A lone glutamate, on a loop just past a helix and beside an arginine-rich strand, marks this site on mouse alpha-1 syntrophin (residues 77-171).

Target sequence: GSLQRRRVTVRKADAGGLGISIKGGRENKMPILISKIFKGLAADQTEALFVGDAILSVNGEDLSSATHDEAVQALKKTGKEVVLEVKYMK

Starting antibody Fv: VH: EVQLVESGGGLVQPGGSLRLSCAASGFLSRFNFLHWVRQSPGKGLEWVARILLAKGKTRYADSVKGRFTISADTSKNTAYLQMNSLRAEDTAIYYCSRDDHYQTGLMAYWGQGTLVTVSS VL: DIQMTQSPILLSASVGDRVTITCRASQDIISMLAWYQQRTNGSPRLLIYSASELQSGVPSRFSGSRSGTDFTLTISSLQPEDEADYYCQQYYTVPYTFGAGTKVEIK

Predicted structure:
Amino acid sequence: GSLQRRRVTVRKADAGGLGISIKGGRENKMPILISKIFKGLAADQTEALFVGDAILSVNGEDLSSATHDEAVQALKKTGKEVVLEVKYMK
Amino acid sequence: EVQLVESGGGLVQPGGSLRLSCAASGFLSRFNFLHWVRQSPGKGLEWVARILLAKGKTRYADSVKGRFTISADTSKNTAYLQMNSLRAEDTAIYYCSRDDHYQTGLMAYWGQGTLVTVSS
Amino acid sequence: DIQMTQSPILLSASVGDRVTITCRASQDIISMLAWYQQRTNGSPRLLIYSASELQSGVPSRFSGSRSGTDFTLTISSLQPEDEADYYCQQYYTVPYTFGAGTKVEIK
């Protein structure tokens, strides 16, 4: 079913970031999870990301053991092309 | 192994209708996209439509918008292309394709194609 | 719509030659570019995705590169089974568009 890793390329627009909220992190003994996808923004435009997706890496940088702050920083550093590796955890 | 098998092509008069099927075998996730792509000697390869299996969200090329409908039945691992108001320029081999990396628009697997001929 | 311009239209080469096919996008598509091979009477087959990533099961003699909006498919040592049509495709935005193709012939 839904346990495979997926690779989603997000086109980061000039206005705003990726258009997601995340929760979790190593300090919470949770993976980094997409908690919200904002309508009409970059992540939503892919039509390939879902609330409940764990973000396993961003542009090759492993987030499987990241704290929440580390994940936020890794996502903020990205340029126009953001390659997310995700896995649906629900 | 992923396999896609198209069917339903044939000869149809202008203004007619035809329904194509794409039977998928192997693993098919609700996160996959299925596409229809057509190929003709004059126009080469032309993307026609896609559907996201999880949500049924669809997109169409302008040349077919309003006339063609892509749909899917995930319980049967099958996608469909309902083609209405067919025109001579719709004559082509129609391929079904699927992503491998869950990237929107990437066509990793292709079927063998089914020929649609629109002629009087 | 994003236009994909391929060159050359026809390429004739010998077994063992290094073959280069180019594709130019009419606007920035970042790296969202794929290359396909289609042999006579066959279906398209994905060779390269993300401009330079080799698809599983594709021989390592195939490679892709990007410089701005210019993309290149290279076959490092042409083999008889590489005689085919080659197409680039952008998947940056709908409608997804293909180049007109490059026919590679073995002379």

Structures and outcomes here are all model predictions, and experiments might show something different. Numbering is sequential along each chain. Binder residues are marked heavy or light, and all others are the target's.

At the start, heavy R50 and heavy R59 form salt bridges with that glutamate, E47. Heavy F31 lies against R6, F50 and Y88, and heavy CDR3 follows the strand at R7. The light chain covers T9, R11, K80 and E81.

## Step 1: heavy 30

If heavy R30->Y is applied, predicted binding goes down. The arginine in CDR1 only grazes Y88, and the tyrosine variant has no reliable pose. So faint a contact does not explain the loss.

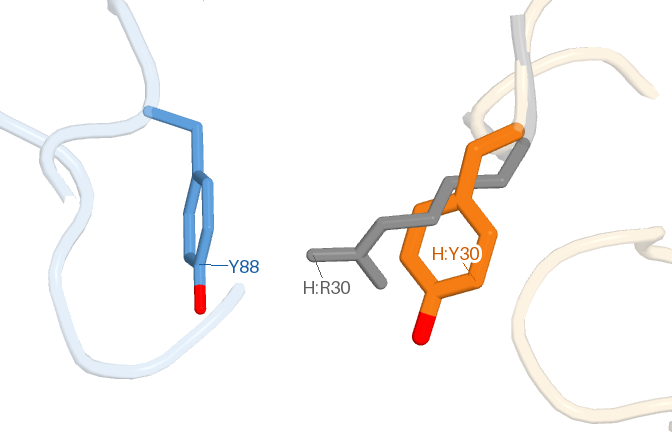
Heavy R30->Y near Y88, with the old side chain gray, the new one orange and target residues blue. Throughout, dashed lines are the polar contacts of just the one model drawn; the description keeps to bonds found in a majority of the models.

## Step 2: heavy 27 and 50

The heavy F27->Q + R50->K variant looks, in the model, like a far worse binder than the starting design. Heavy F27 rests on Q4 and heavy R50 pairs with E47, but the variant cannot be placed with confidence. Lysine may keep the charge without matching arginine's reach, though either substitution could be responsible.

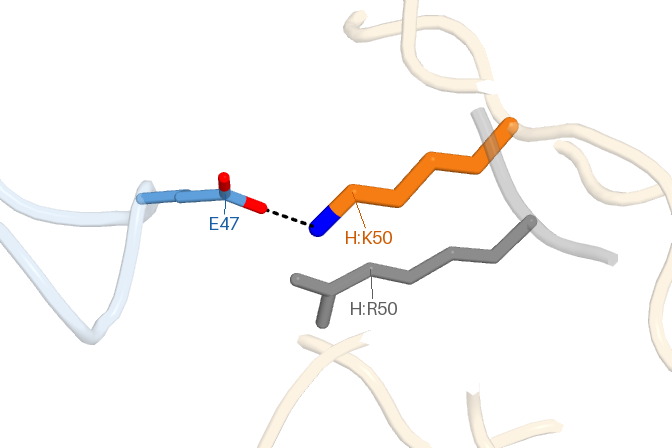
Heavy R50->K beside E47.

## Step 3: heavy 31, 33 and 59

When heavy F31->Y + F33->N + R59->P is modeled, the complex is greatly destabilized. The substitutions alter the ring against R6, F50 and Y88, remove the ring against E47, and take away a salt-bridge partner of E47. No dependable pose emerges, and their effects cannot be separated.

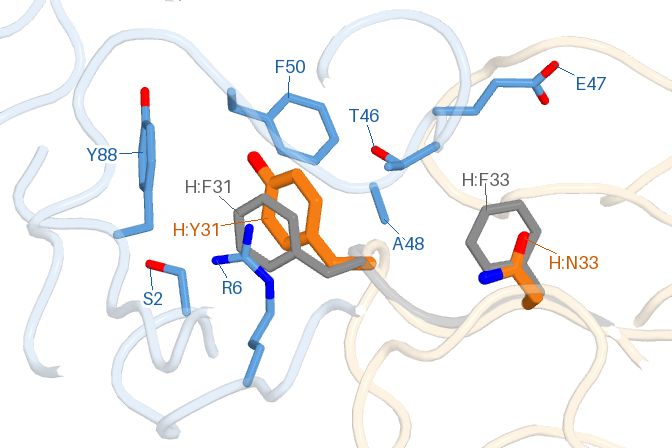
Heavy F31->Y + F33->N laid onto the earlier pose, around R6, E47, A48, F50 and Y88.

## Step 4: heavy 102

Consider heavy Y102->D, which improves predicted binding. The tyrosine leans on R6, whereas the aspartate only brushes R7. Heavy T104 also moves its hydrogen bond from the backbone of T46 to that of R7. With no new salt bridge, the gain may come from CDR3 settling closer along the strand. The substitution is carried forward.

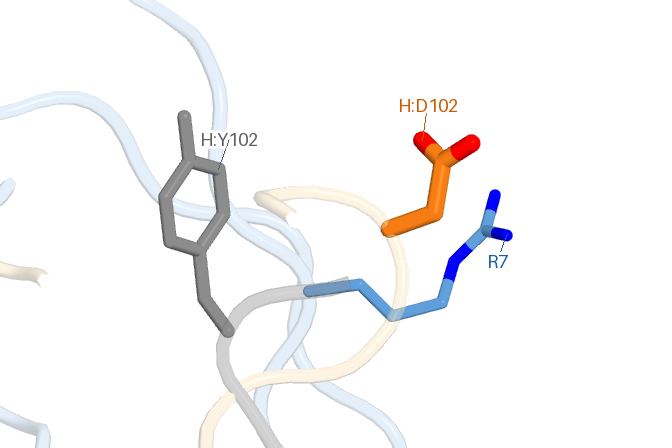
Heavy Y102->D near R7, with the old binder laid onto the new pose.

## Step 5: heavy 33 and 57

Heavy F33->R + K57->H is predicted to make the antibody bind far worse. Heavy F33 covers E47 and A48, and heavy K57 now forms a salt bridge with E47. The variant's pose is uncertain, so offering an arginine near the glutamate does not appear to compensate.

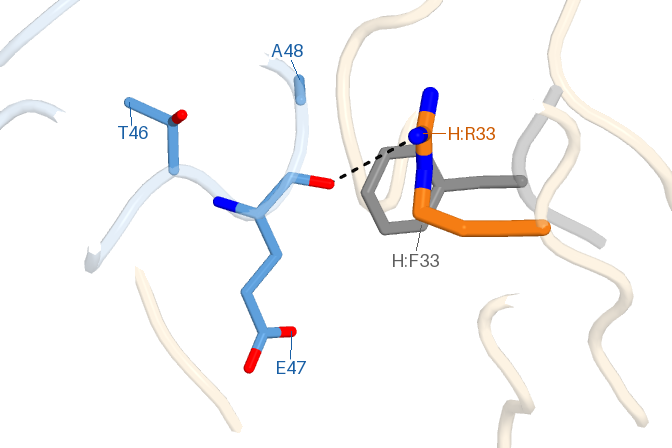
Heavy F33->R beside T46, E47 and A48.

## Step 6: heavy 101 and 104

With heavy H101->L + T104->V in place, predicted binding rises. Leucine trades the histidine's contacts with Q4 for packing on R6. Valine gives up the threonine hydroxyl's bond to the R7 backbone and settles against R6, R7 and V8. Both keep their main-chain hydrogen bonds with R7, suggesting that nonpolar cover suits this strand pairing. Both are kept.

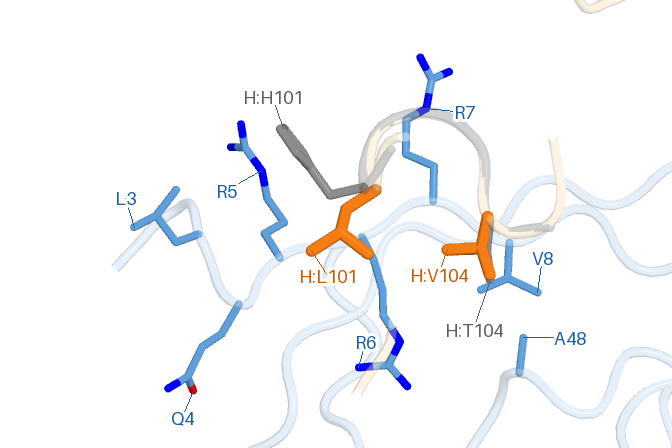
Heavy H101->L + T104->V along Q4, R6, R7, V8 and A48.

## Step 7: light 32

If light M32->L is applied, predicted binding stays about flat. Leucine touches T9 and R11 just as methionine does, so either hydrophobic side chain seems adequate. Methionine stays.

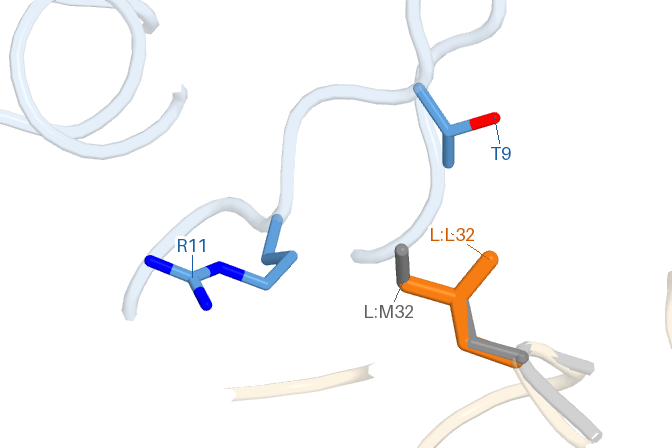
Light M32->L against T9 and R11.

## Step 8: heavy 54, 102 and 105

The heavy A54->R + D102->K + G105->Q variant looks computationally like a better binder than the best design so far. Heavy R54 keeps the contact with F50 and reaches Y88 with a hydrogen bond. Heavy Q105 lies on T9 and bonds to its backbone, where glycine has no steady contact. Heavy K102, like the aspartate, only skims R7, which argues against charge pairing as the reason for step 4.

Elsewhere, heavy L52 meets F50, heavy K57 pairs with E47 and light I30 reaches K80. All three substitutions go forward, sharing the credit.

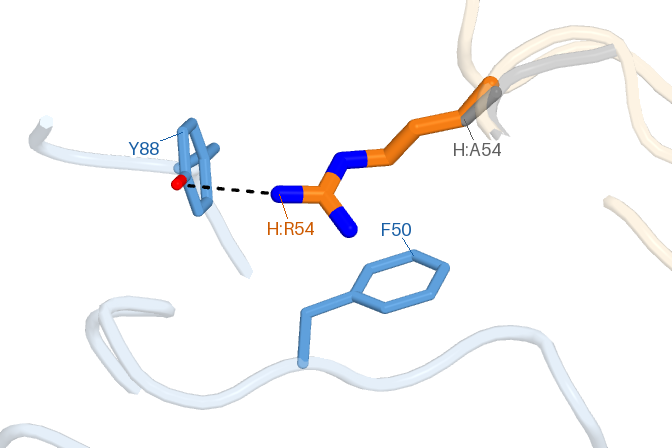
Heavy A54->R beside F50 and Y88.

## Step 9: heavy 33

When heavy F33->Q is modeled, the complex is destabilized. The ring sits on A48, while glutamine makes only glancing contact with T46, E47 and A48. Heavy L52 picks up E47 without rescuing the design. This single substitution suggests a need for nonpolar bulk, consistent with the asparagine and arginine variants.

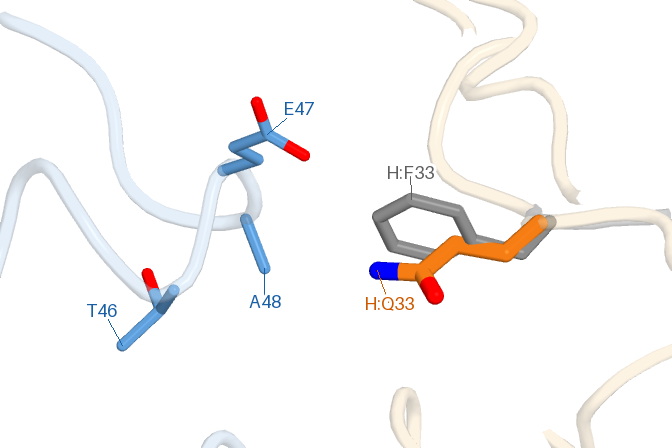
Heavy F33->Q near T46, E47 and A48.

## Step 10: heavy 31, 101 and 105

Consider heavy F31->W + L101->Y + Q105->S, which worsens predicted binding. Tryptophan touches the same residues as phenylalanine. Tyrosine keeps the main-chain bond to R7 but loses the packing on R6, and serine lets go of T9, probably being too short. The light chain's contacts with R11 also rearrange, and new salt bridges to R11 and E81 do not offset the losses.

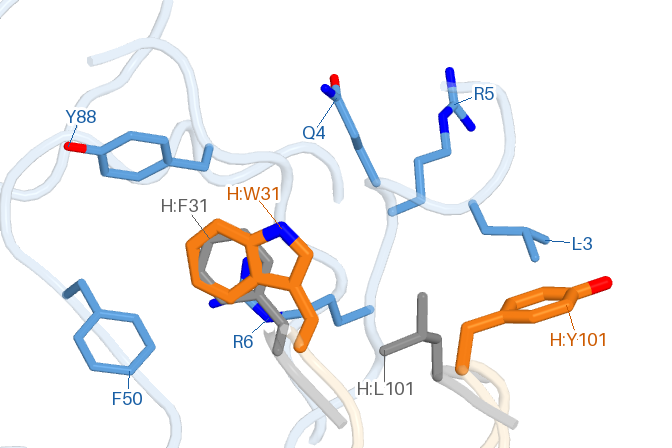
Heavy F31->W + L101->Y around R6, F50 and Y88.

## Step 11: heavy 59, light 30 and 93

Heavy R59->D + light I30->N + light T93->V makes the antibody bind far worse in the model. Aspartate replaces a salt bridge with a negative charge next to E47, and repulsion is a likely contributor. Light N30 keeps E81 but loses K80, and light S31 loses a hydrogen bond to E81. Light 93 hardly reaches R11 in either form.

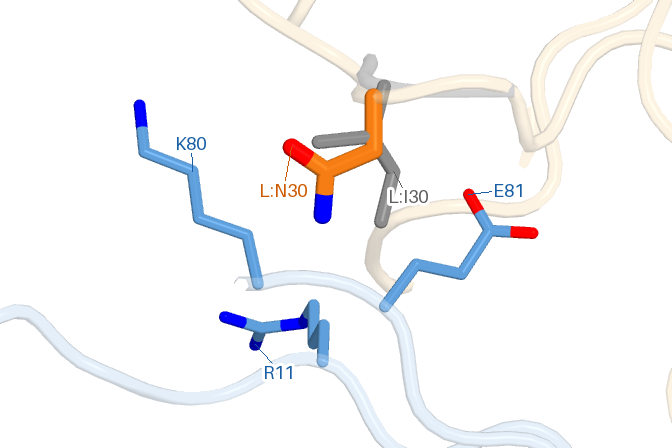
Light I30->N near R11, K80 and E81.

## Step 12: heavy 27, 31 and 104

With heavy F27->M + F31->W + V104->F in place, predicted binding falls sharply. Heavy 27 has no steady contact either way, and tryptophan again gains no new partner. Heavy F104 keeps R6, R7 and V8 and adds A48, but heavy F33 loses A48 and heavy Q105 leaves T9. The larger rings may be crowding their neighbors.

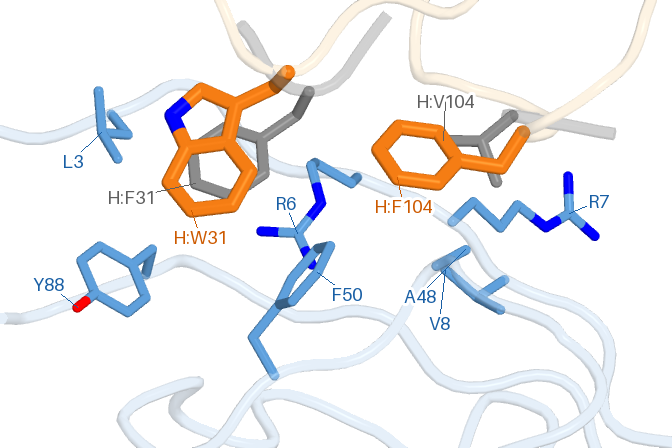
Heavy V104->F + F31->W among R6, R7, V8, A48, F50 and Y88.

## Step 13: heavy 52 and 55, light 92

If heavy L52->Q + heavy K55->E + light Y92->L is applied, predicted binding goes up. Heavy Q52 stays on F50 and adds a hydrogen bond to the E47 backbone, which leucine's side chain cannot make. Heavy E55 rests on F50, where the lysine has no lasting contact. Light L92 still packs on R11 but loses its backbone hydrogen bond, while light D28 gains one there and light I30 replaces light M32 against R11.

The gain belongs to the set and comes despite losing heavy K57's salt bridge to E47. All three are carried forward.

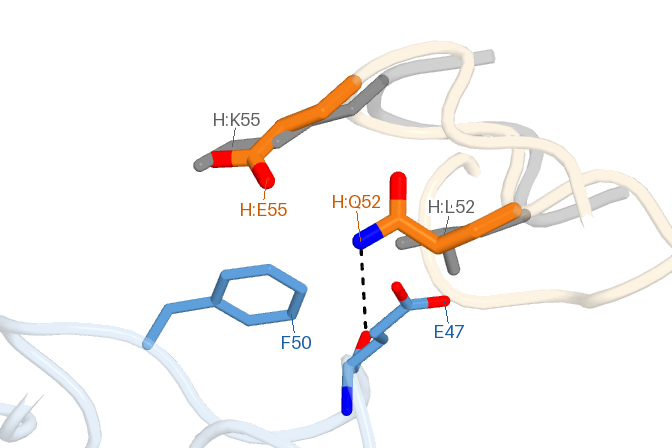
Heavy L52->Q + K55->E beside E47 and F50.

## Step 14: heavy 30 and 54, light 30

The heavy R30->M + heavy R54->I + light I30->F variant looks like a weaker predicted binder than the best design so far. Methionine preserves the contact with Y88, but heavy I54 retains only F50. Light F30 keeps the isoleucine's partners, yet light D28 loses its bonds to R11 and K80, and light S31 loses one to E81. The ring may be disturbing these polar contacts in light CDR1.

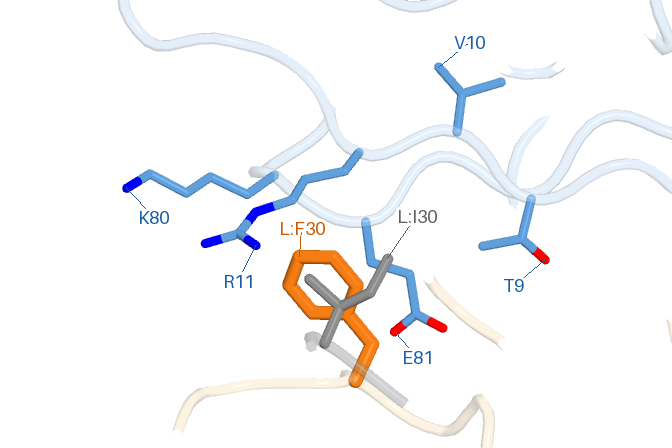
Light I30->F among T9, R11, K80 and E81.

## Step 15: heavy 29, light 31 and 92

When heavy S29->T + light S31->W + light L92->P is modeled, the complex is strongly destabilized. Threonine sits more firmly on Q4, but tryptophan exchanges the serine's hydrogen bonds to E81 for packing alone. Proline leaves R11 and scarcely touches T9. Light I30 also loses R11, although light M32 regains it. The losses at E81 and R11 are both plausible causes.

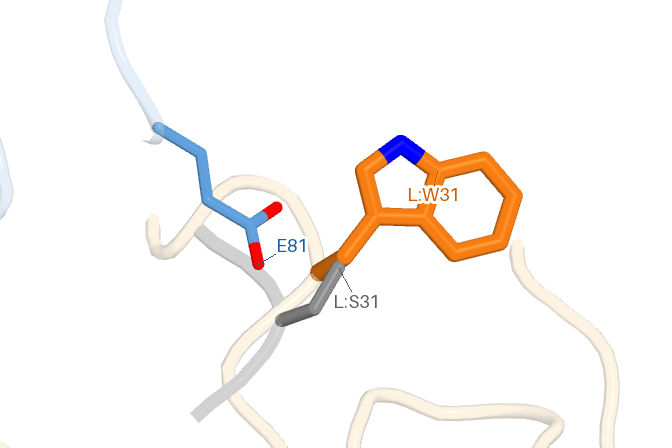
Light S31->W against E81.

## Step 16: heavy 57 and 103, light 32

Consider heavy K57->I + heavy Q103->S + light M32->L, which leaves predicted binding about the same. Heavy I57 loosens contact with E47, heavy S103 does likewise with R7, and light L32 keeps T9. These positions appear tolerant, and none of the substitutions is adopted.

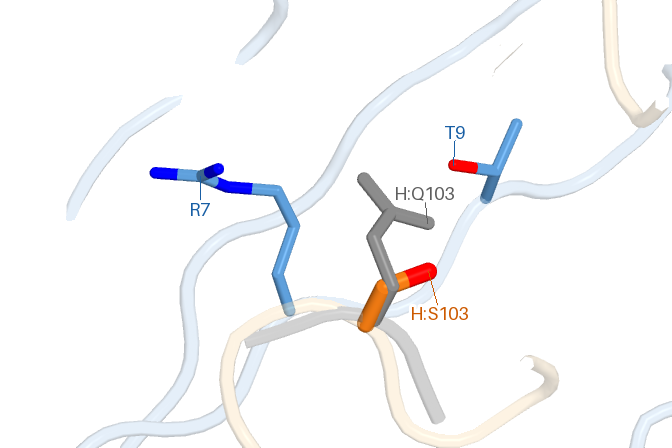
Heavy Q103->S near R7 and T9.

## Step 17: heavy 54, light 30 and 53

Heavy R54->Q + light I30->V + light E53->L makes no clear difference to computed binding. Glutamine keeps F50 but drops Y88, suggesting that this hydrogen bond is dispensable and may not explain step 14. Valine retains R11, K80 and E81, and light 53 has no steady contact in either form. The design is unchanged.

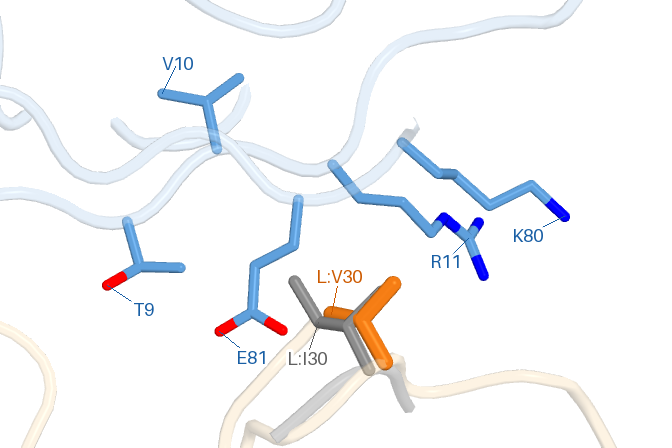
Light I30->V among T9, R11, K80 and E81.

## Step 18: light 93

With light T93->K in place, predicted binding stays about level. Threonine makes no steady contact, and lysine brings a positive charge near R11 at no evident cost, perhaps because it can swing into solvent. Threonine stays.

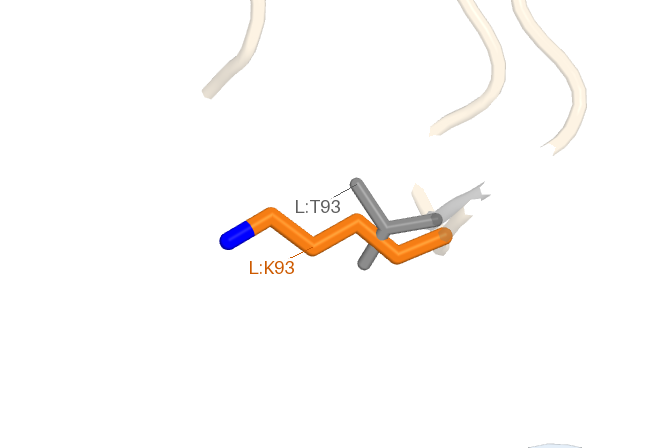
Light T93->K, with no target residue close enough to be drawn.

## What the target wants

The best design overall comes from step 13. It is predicted to bind far better than the start, with a confidently modeled interface. It carries heavy L52->Q + A54->R + K55->E + H101->L + Y102->K + T104->V + G105->Q and light Y92->L.

Final design: VH: EVQLVESGGGLVQPGGSLRLSCAASGFLSRFNFLHWVRQSPGKGLEWVARIQLREGKTRYADSVKGRFTISADTSKNTAYLQMNSLRAEDTAIYYCSRDDLKQVQLMAYWGQGTLVTVSS VL: DIQMTQSPILLSASVGDRVTITCRASQDIISMLAWYQQRTNGSPRLLIYSASELQSGVPSRFSGSRSGTDFTLTISSLQPEDEADYYCQQYLTVPYTFGAGTKVEIK

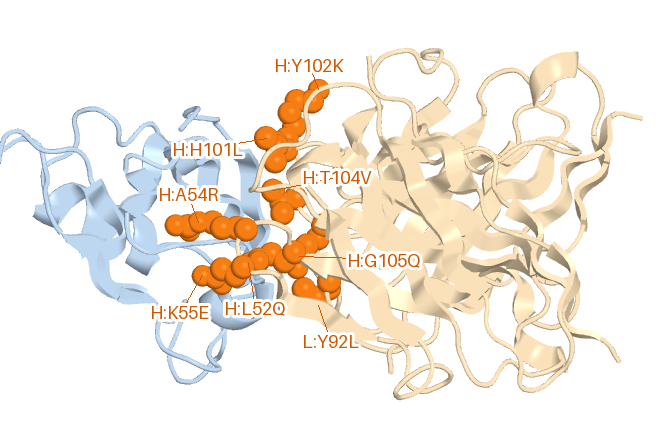
The final complex, with the target pale blue, the binder pale orange and side chains that differ from the start as orange spheres.

The predictions favor arginines at heavy 50 and 59 for E47, with phenylalanine at heavy 33 covering E47 and A48. Around F50 and Y88, they favor phenylalanine at heavy 31, glutamine at heavy 52 bonding to the nearby E47 backbone, and a long polar side chain at heavy 54. Along the strand, they favor aliphatic residues at heavy 101 and 104, whose main chains pair with R7. Glutamine at heavy 105 supplies a hydrogen bond to the target backbone, at T46 in the final model.

On the light chain, they favor a compact branched hydrophobe at 30, aspartate at 28 for K80, serine at 31 for E81 and leucine at 92 against R11. Heavy 57 and 103 and light 32 and 93 appear more forgiving.

The models argue against polar replacements at heavy 33, an acid at heavy 59, and new or larger rings at heavy 30, 31, 101 and 104 or light 30 and 31. Most of these preferences come from combined substitutions, so they are less certain for any one position.